# Interface chemistry of a nanobody designed against a DUF211 protein

The target is a DUF211 domain-containing protein, possibly represented here by a single domain. Its binding site joins helical and loop surfaces with a small part of a strand.

Target sequence: MNLRRILLDVDKGLNRPTLTELAGSIEDVPGVDAVKITVTEMDMETMGTSITVEGININYNYLIKVIEDMGCAIHSIDEVITGKHIVK

The binder is a 120-residue nanobody that starts as: QVQLVESGGALVQPGGSLRLSCAASGRGFTIEFTRWYRQAPGKEREWVAYIDWKTGIALYEDSVKGRFTISRDDARNTVYLQMNSLKPEDTAVYYCAARILLGGQRTLYWGQGTQVTVSS

Predicted structure:
């Protein structure tokens, strides 16, 4: 499977990791070329985010490990794109 | 300030072996991870192998698992890619890239590439 894009619904703590820390760590996952994190919800304890990851042969299991090791909770996978070309 | 130089690319027969090297030169830097990429003519560049210098965790793209081994020599700031059981589809320019911390900045450095050709 050639994972090219994945969209994750992820909760993080309000203060840590910062969005830039989380994005930087995801960027270092093998196969990742680009990361976008958008804050979608915020309550008194957590921040809900939508994380888009693009690349070539993204290492899915390591991506999940990195996000969870930073203390984030993955609620769902909302989009997956595989193959030779990214669908626009 | 930091320069990566690959070496070891050659022409080999199918089933042969090669060892690629990626040496980092300069002073006052820390290597966080190194990745090997390859690019065949007309194809996108793809990662092949990865090593985290702090933890020693090594990861491989599926098509090379069991045939390629990434390793490092901390004393020489050098990463190796041992390539066994080479196939024609392994033909590509191989690049190393390293995430390097220098002067408080984390920068991805690239080598210029070394050609590997597998053909009878």
């Amino acid at each position: 499977m050639n994972l090219r894009r994945i969209l994750l619904d992820v909760d993080k703590g309000l203060n840590r990791p910062t969005l830039t820390e989380l994005a930087g760590s995801i960027e270092d996952v093998p196969g990742v070329d680009a990361v976008k994190i958008t804050v979608t919800e915020m309550d008194m304890e957590t921040m809900g985010t939508s994380i888009t990851v693009e690349g070539i042969n993204i290492n899915y299991n390591y991506l999940i490990k990195v996000i969870e090791d930073m203390g984030c909770a993955i609620h769902s996978i909302d989009e997956v794109i595989t193959g030779k070309h990214i669908v626009k | 300030q930091v320069q990566l130089v690959e070496s070891g690319g050659a022409l080999v027969q199918p089933g042969g072996s090669l060892r690629l090297s990626c040496a980092a030169s300069g002073r006052g830097f820390t290597i966080e991870f190194t990745r090997w990429y390859r690019q065949a003519p007309g194809k996108e560049r793809e990662w092949v192998a990865y090593i985290d210098w702090k933890t020693g965790i090594a990861l491989y793209e599926d098509s090379v698992k069991g045939r390629f081994t990434i390793s490092r020599d901390d004393a020489r700031n050098t990463v190796y890619l041992q390539m066994n059981s080479l196939k024609p589809e392994d033909t590509a320019v191989y690049y190393c890239a390293a995430r390097i911390l220098l002067g408080g900045q984390r920068t991805l450095y690239w080598g210029q590439g070394t050609q590997v050709t597998v053909s009878s």

Residues are numbered sequentially along each chain, not by an antibody convention. All structures and binding changes described here are computational predictions rather than experimental observations.

In the starting complex, target Asp28 forms salt bridges with binder Arg99 and Arg106, rests against Phe33 and lies near the like-charged Glu32. Binder Trp47, Tyr50 and Leu59 gather around target Pro30, with Leu59 also reaching target Tyr62. The nanobody framework makes further contacts with target Arg4, Gly31, Ile56 and Asn57.

## Trial 1. R35W

Binder Arg35, in CDR1, only grazes the target from Glu27 to Gly31. When the binder is altered by R35W, its predicted grip is greatly loosened. No reliable pose emerges, suggesting that these surroundings do not accommodate a rigid indole in place of a flexible cation. The starting design stays.

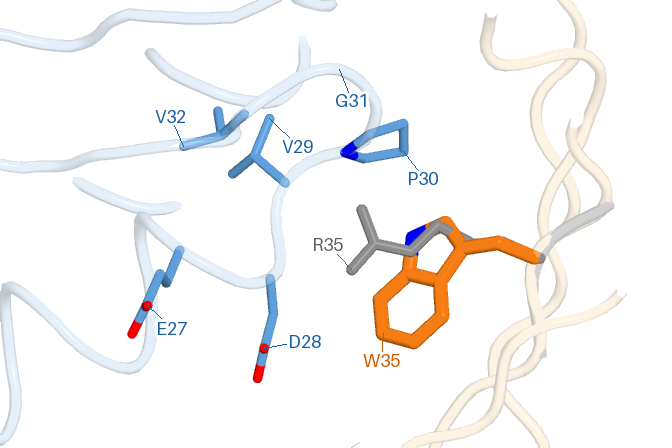
R35W laid onto the earlier pose beside target Glu27 to Val32, with the old side chain gray, the new one orange and target residues blue. Here and below, any dashes link polar atoms that lie close in one sampled model; the text counts only contacts that most of the models share.

## Trial 2. L108R

Leu108, in the binder's CDR3, has no stable contact with the target. Applying L108R yields a much looser predicted binder, and the substitution is dropped. The variant cannot be placed with confidence, and direct contacts do not explain the loss.

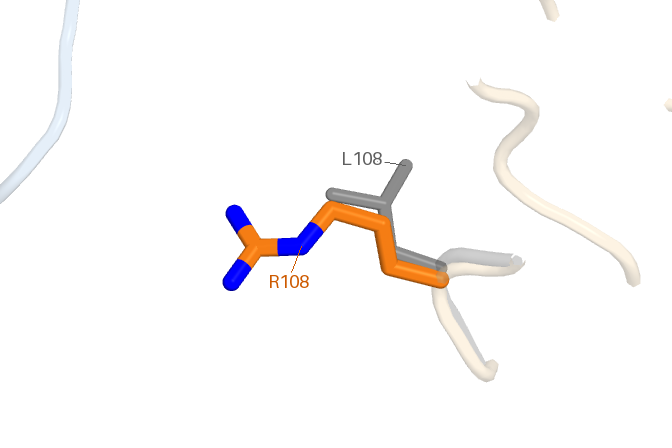
L108R laid onto the earlier pose, with no target residue near enough to draw.

## Trial 3. R106S

R106S replaces a CDR3 arginine that pairs with target Asp28. According to the structural model, it leaves binding essentially unaffected. Serine makes no lasting contact; elsewhere, binder Tyr50 gains packing against target Tyr62, while binder Glu46 loses its hydrogen bond to target Asn57. These changes may roughly cancel, and the starting design is retained.

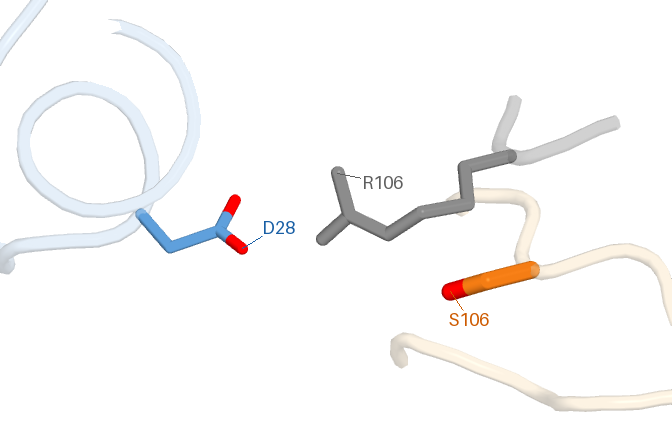
R106S beside target Asp28.

## Trial 4. F33R and R35W

Two CDR1 residues change together: Phe33, which rests on target Asp28, and Arg35, which skims the same region. Variant F33R/R35W is predicted to be strongly affinity-lowering and is set aside. Its pose is uncertain, so the effects cannot be separated, but a nearby arginine apparently does not suffice to make up for replacing Arg35.

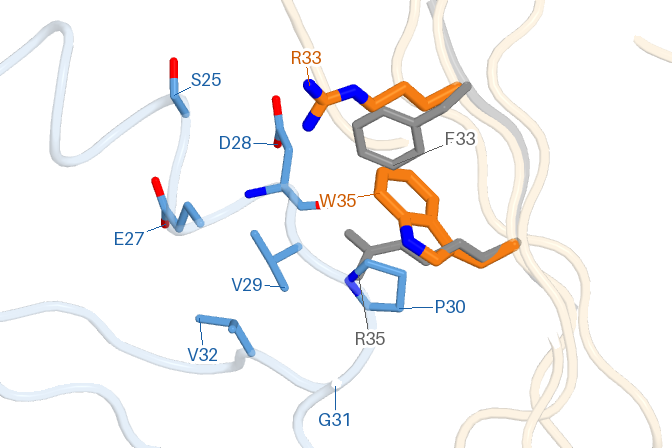
F33R and R35W laid onto the earlier pose near target Ser25 and Glu27 to Val32.

## Trial 5. T55N

T55N changes a CDR2 threonine that has no persistent target contact. Next to the best design so far, the variant is predicted to bind better, and it is carried forward. Asn55 makes no stable contact either, but binder Tyr50 and Ile57 now lie against target Tyr62. The benefit is probably indirect: asparagine tolerates backbone conformations that β-branched threonine disfavors, which may let CDR2 settle against the target.

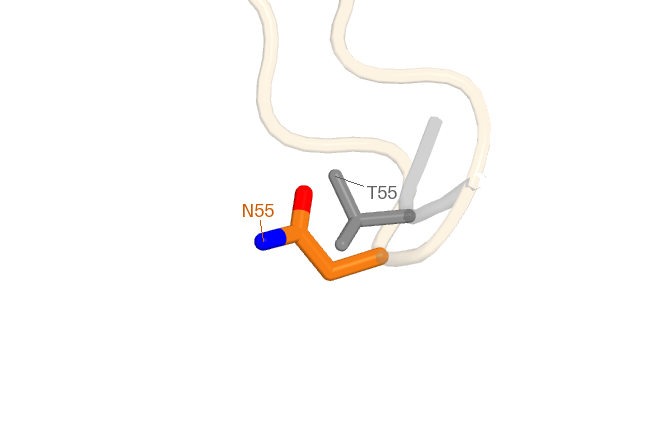
T55N, with no target residue within drawing range.

## Trial 6. T34S and N55T

T34S in CDR1 accompanies the CDR2 reversion N55T; neither outgoing residue steadily touches the target. For this variant, the modelled interface binds far worse, so the T55N design stays. No dependable pose is found. The reversion presumably forfeits the preceding gain, and losing the Thr34 methyl group may also unsettle CDR1.

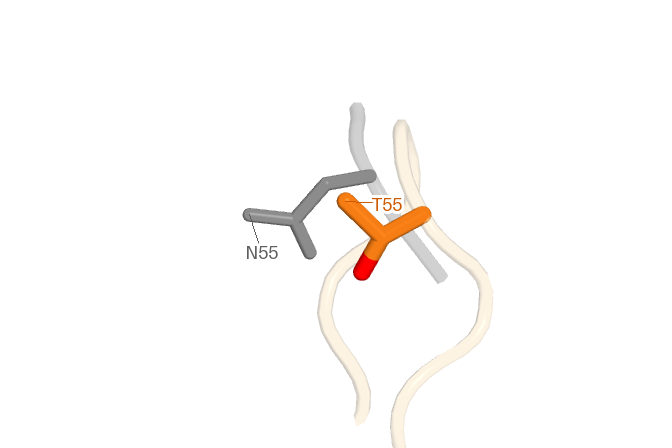
N55T, with no target residue close enough to appear.

## Trial 7. R106K

R106K keeps the positive charge of the CDR3 residue that bridges to target Asp28. The binder's computed grip is loosened, and the substitution is rejected. Lys106 holds no steady contact, perhaps because it lacks arginine's reach and broad guanidinium group. Yet serine loses the same bridge without penalty in the starting design, so that loss is an incomplete explanation.

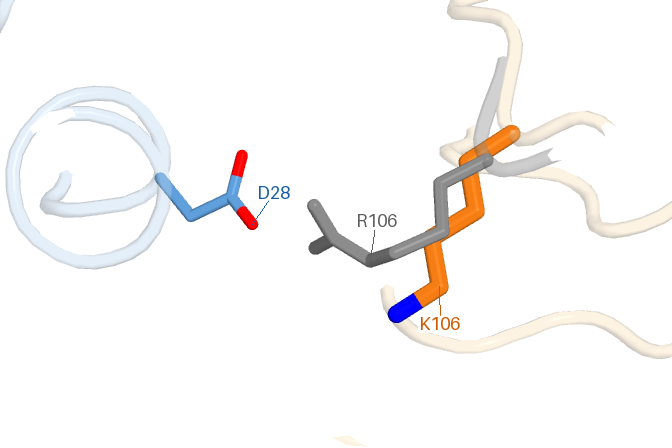
R106K beside target Asp28.

## Trial 8. R35W and G104S

Binder Arg35 still brushes target Glu27 to Gly31, whereas Gly104 in CDR3 has no regular partner. R35W and G104S, applied to the T55N design, yield a far looser predicted binder and are discarded. The complex is poorly defined. The result resembles the earlier Trp35 variants, although restricting a flexible glycine could contribute.

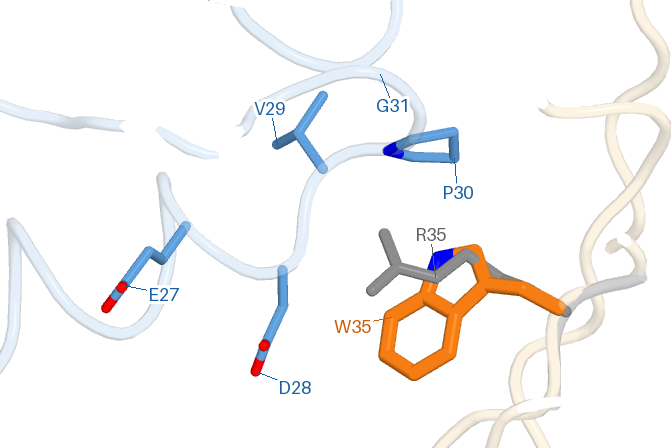
R35W laid onto the earlier pose along target Glu27 to Gly31.

## Trial 9. R35W and K54E

R35W, again replacing the lightly touching CDR1 arginine, is paired with K54E, a charge reversal at a CDR2 position without stable target contact. According to the structural model, the pair sharply decreases binding, and neither is kept. No credible pose results. Both substitutions remove positive charge, which may weaken attraction to the target's acidic Asp28 region.

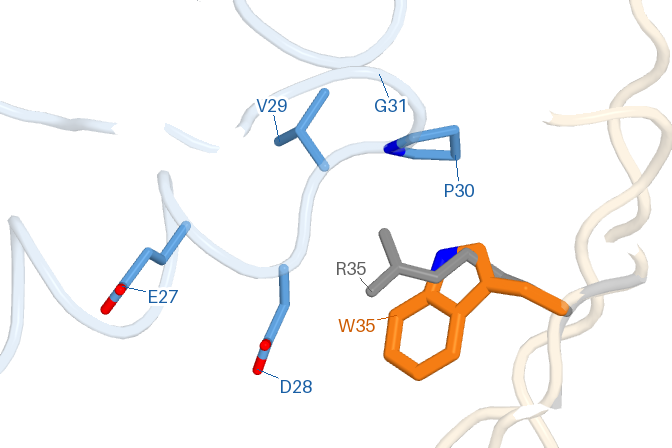
R35W superposed on the earlier pose, facing target Glu27 to Gly31.

## Trial 10. F33R and T34S

F33R replaces the CDR1 ring lying on target Asp28, and T34S trims its neighbor, which has no steady target partner. The variant is predicted to be strongly affinity-lowering and is not adopted. Its placement is unreliable. Both Ser34 variants fare badly, hinting that Thr34 supports the loop, though each carries another substitution.

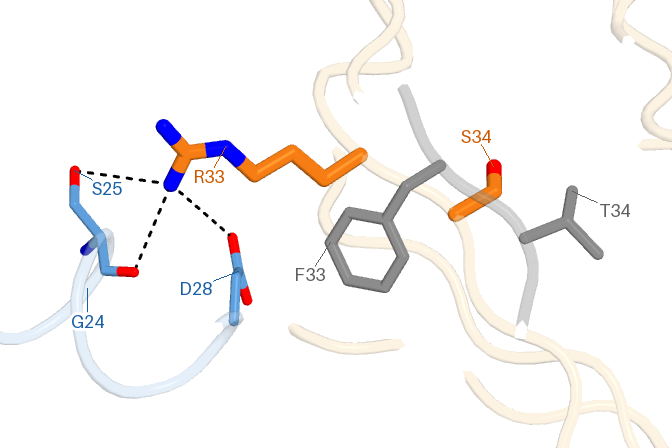
F33R and T34S near target Gly24, Ser25 and Asp28.

## Trial 11. F33R and R106S

F33R and R106S alter two binder residues that meet target Asp28, by packing and by a salt bridge respectively. Next to the best design so far, the variant is predicted to bind better, and both substitutions join T55N.

Arg33 both lies against Asp28 and forms a salt bridge with it, binder Arg35 gains its own bridge to that carboxylate, and Ser106 disengages. Positive charge may be better positioned on CDR1 than at position 106. Neither substitution is tested alone in this background, so the credit belongs to the pair.

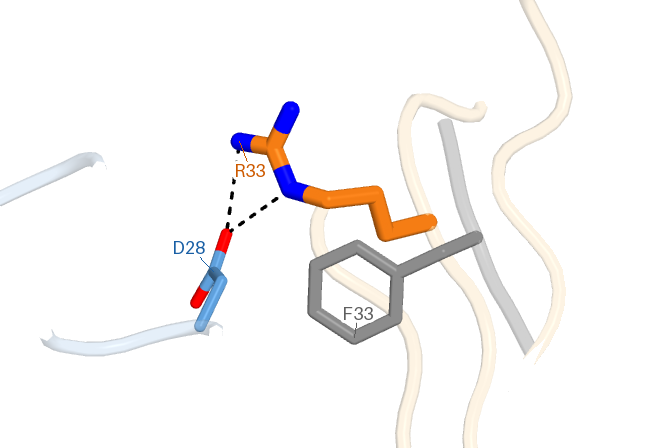
F33R beside target Asp28.

## Trial 12. I57K

I57K replaces a CDR2 isoleucine that leans on target Tyr62. For this variant, the interface is predicted to bind far worse, and Ile57 stays. Without a trustworthy pose the cause is tentative, but lysine would bring charge to a nonpolar contact and could be repelled by nearby target Lys65.

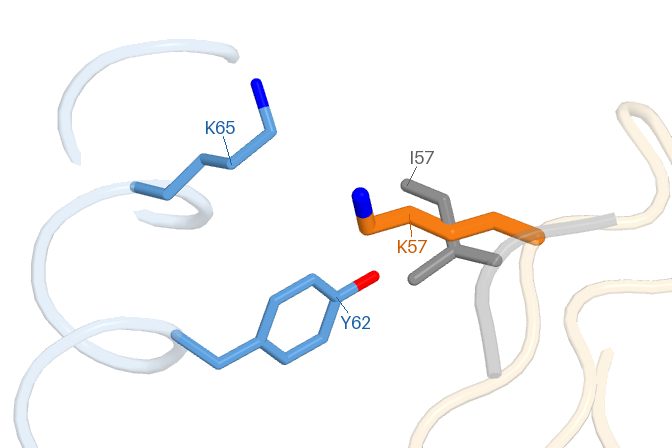
I57K near target Tyr62 and Lys65.

## Trial 13. Y50E

Binder Tyr50, in CDR2, sits against target Pro30 and Tyr62 and hydrogen-bonds to the latter. With Y50E, the modelled grip is greatly loosened, so tyrosine is retained. The variant has no well-defined binding geometry. Glutamate probably cannot replace the ring's packing surface, and its charge would be costly to bury.

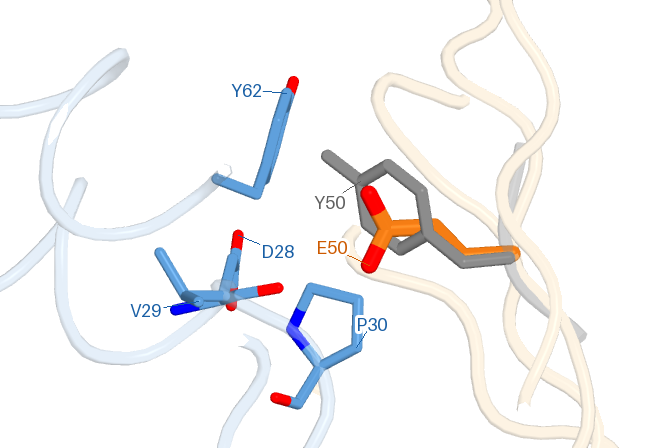
Y50E laid onto the earlier pose near target Asp28, Val29, Pro30 and Tyr62.

## Trial 14. R35W

Binder Arg35 now forms a salt bridge with target Asp28. R35W, applied to this design, yields a tighter predicted binder, which becomes the best design so far. Trp35 rests against Asp28.

A plausible reading is that binder Arg33 and Arg99 satisfy the carboxylate, freeing position 35 to supply packing. Arg33 alone cannot explain the reversal, since trial 4 also combines it with Trp35. That variant lacks Asn55 and Ser106, so one or both appear necessary as well.

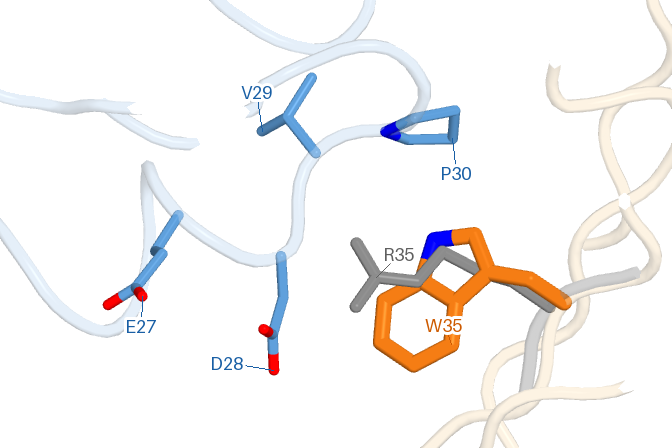
R35W beside target Glu27, Asp28, Val29 and Pro30.

## Trial 15. Y50N

Y50N puts a small amide in place of the CDR2 ring that contacts target Pro30 and Tyr62. According to the structural model, it greatly decreases binding, and it is rejected. No secure pose is obtained. Because neutral asparagine fares as poorly as glutamate, loss of the aromatic surface is the likely common cause.

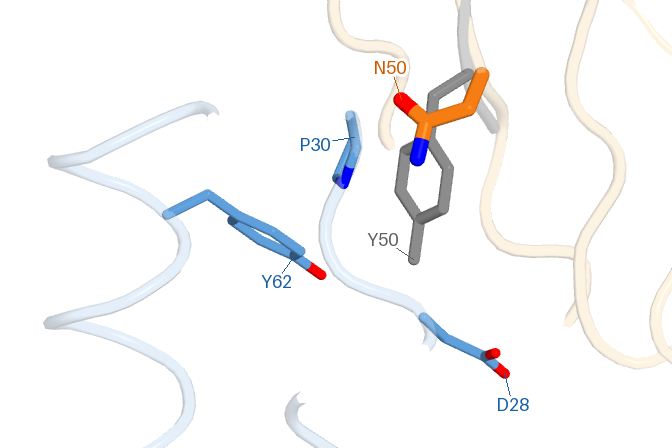
Y50N laid onto the earlier pose near target Asp28, Pro30 and Tyr62.

## Trial 16. I57T

I57T shortens the CDR2 side chain resting on target Tyr62. The variant is predicted to be roughly affinity-preserving and does not displace the best design so far. Thr57 only brushes Tyr62, suggesting that close packing here is dispensable and that lysine's penalty arises from its charge or length.

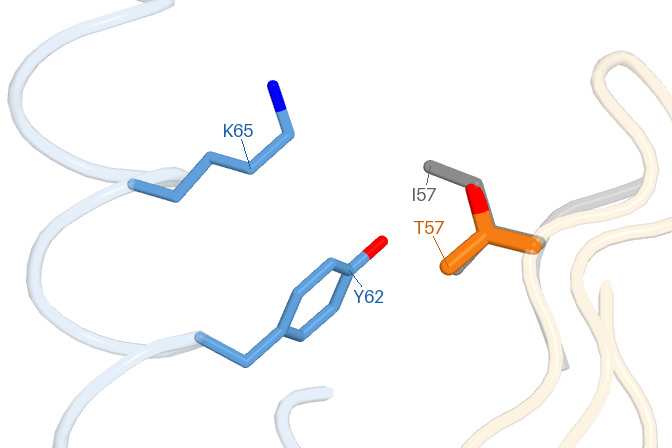
I57T near target Tyr62 and Lys65.

## Trial 17. R33G and L59F

R33G removes the CDR1 side chain that packs and pairs with target Asp28, while L59F enlarges a CDR2 residue touching target Pro30 and Tyr62. For this variant, the computed interface binds far worse, and neither substitution is kept. The pose is unresolved. The lost salt bridge, crowding by phenylalanine, or both could be responsible.

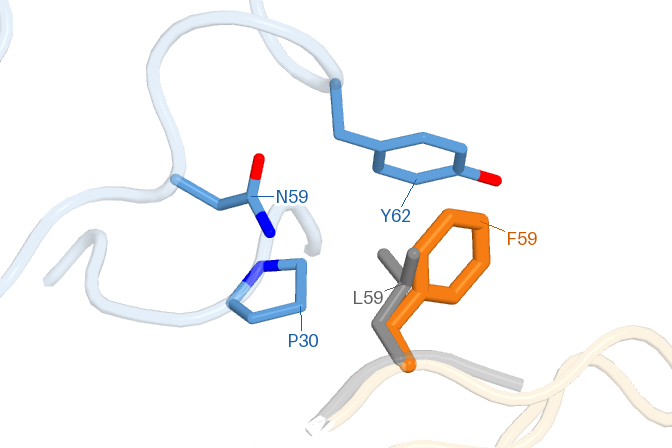
L59F laid onto the earlier pose near target Pro30, Asn59 and Tyr62.

## The resulting design and the target's preferences

The best design overall is that of trial 14, carrying F33R, R35W, T55N and R106S. It is predicted to bind far better than the starting nanobody, with a confidently modelled interface.

Final sequence: QVQLVESGGALVQPGGSLRLSCAASGRGFTIERTWWYRQAPGKEREWVAYIDWKNGIALYEDSVKGRFTISRDDARNTVYLQMNSLKPEDTAVYYCAARILLGGQSTLYWGQGTQVTVSS

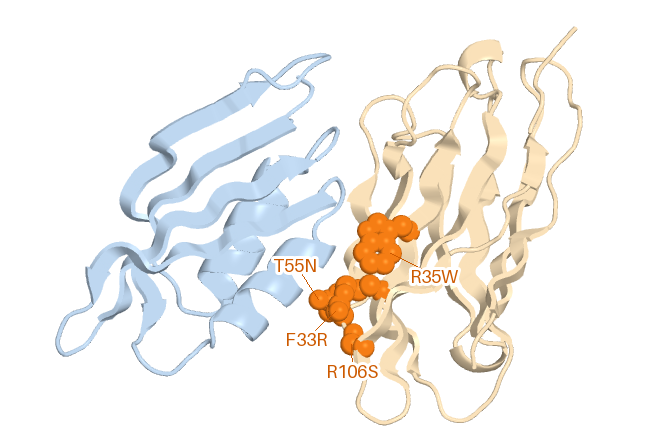
The final complex, with the target pale blue, the binder pale orange and side chains that differ from the start as orange spheres.

Around target Asp28, the predictions favor arginines at binder positions 33 and 99, with tryptophan packing from position 35. That tryptophan is conditional: it helps in the design containing Arg33, Asn55 and Ser106, while every other variant bearing it fares badly.

At target Pro30 and Tyr62, the predictions favor an aromatic and aliphatic surface built from binder Trp47, Tyr50, Ile57 and Leu59. Position 50 appears to need its ring, position 57 accepts isoleucine or threonine, and Asn55 seems to assist indirectly. In the framework, Glu44 pairs with target Arg4 and rests on Ile56, while Trp47 also covers target Gly31 and hydrogen-bonds to the Asn57 backbone. These two binder residues, like Arg99, are never substituted, so their importance is inferred from contacts alone.

The predictions disfavor glutamate or asparagine at binder position 50, lysine at 57 or 106, and arginine at 108. T34S, K54E, G104S, R33G and L59F warrant caution, although each appears only alongside another substitution. Overall, the favored binder offers well-placed positive charge to target Asp28 and uncharged packing surfaces to target Pro30 and Tyr62.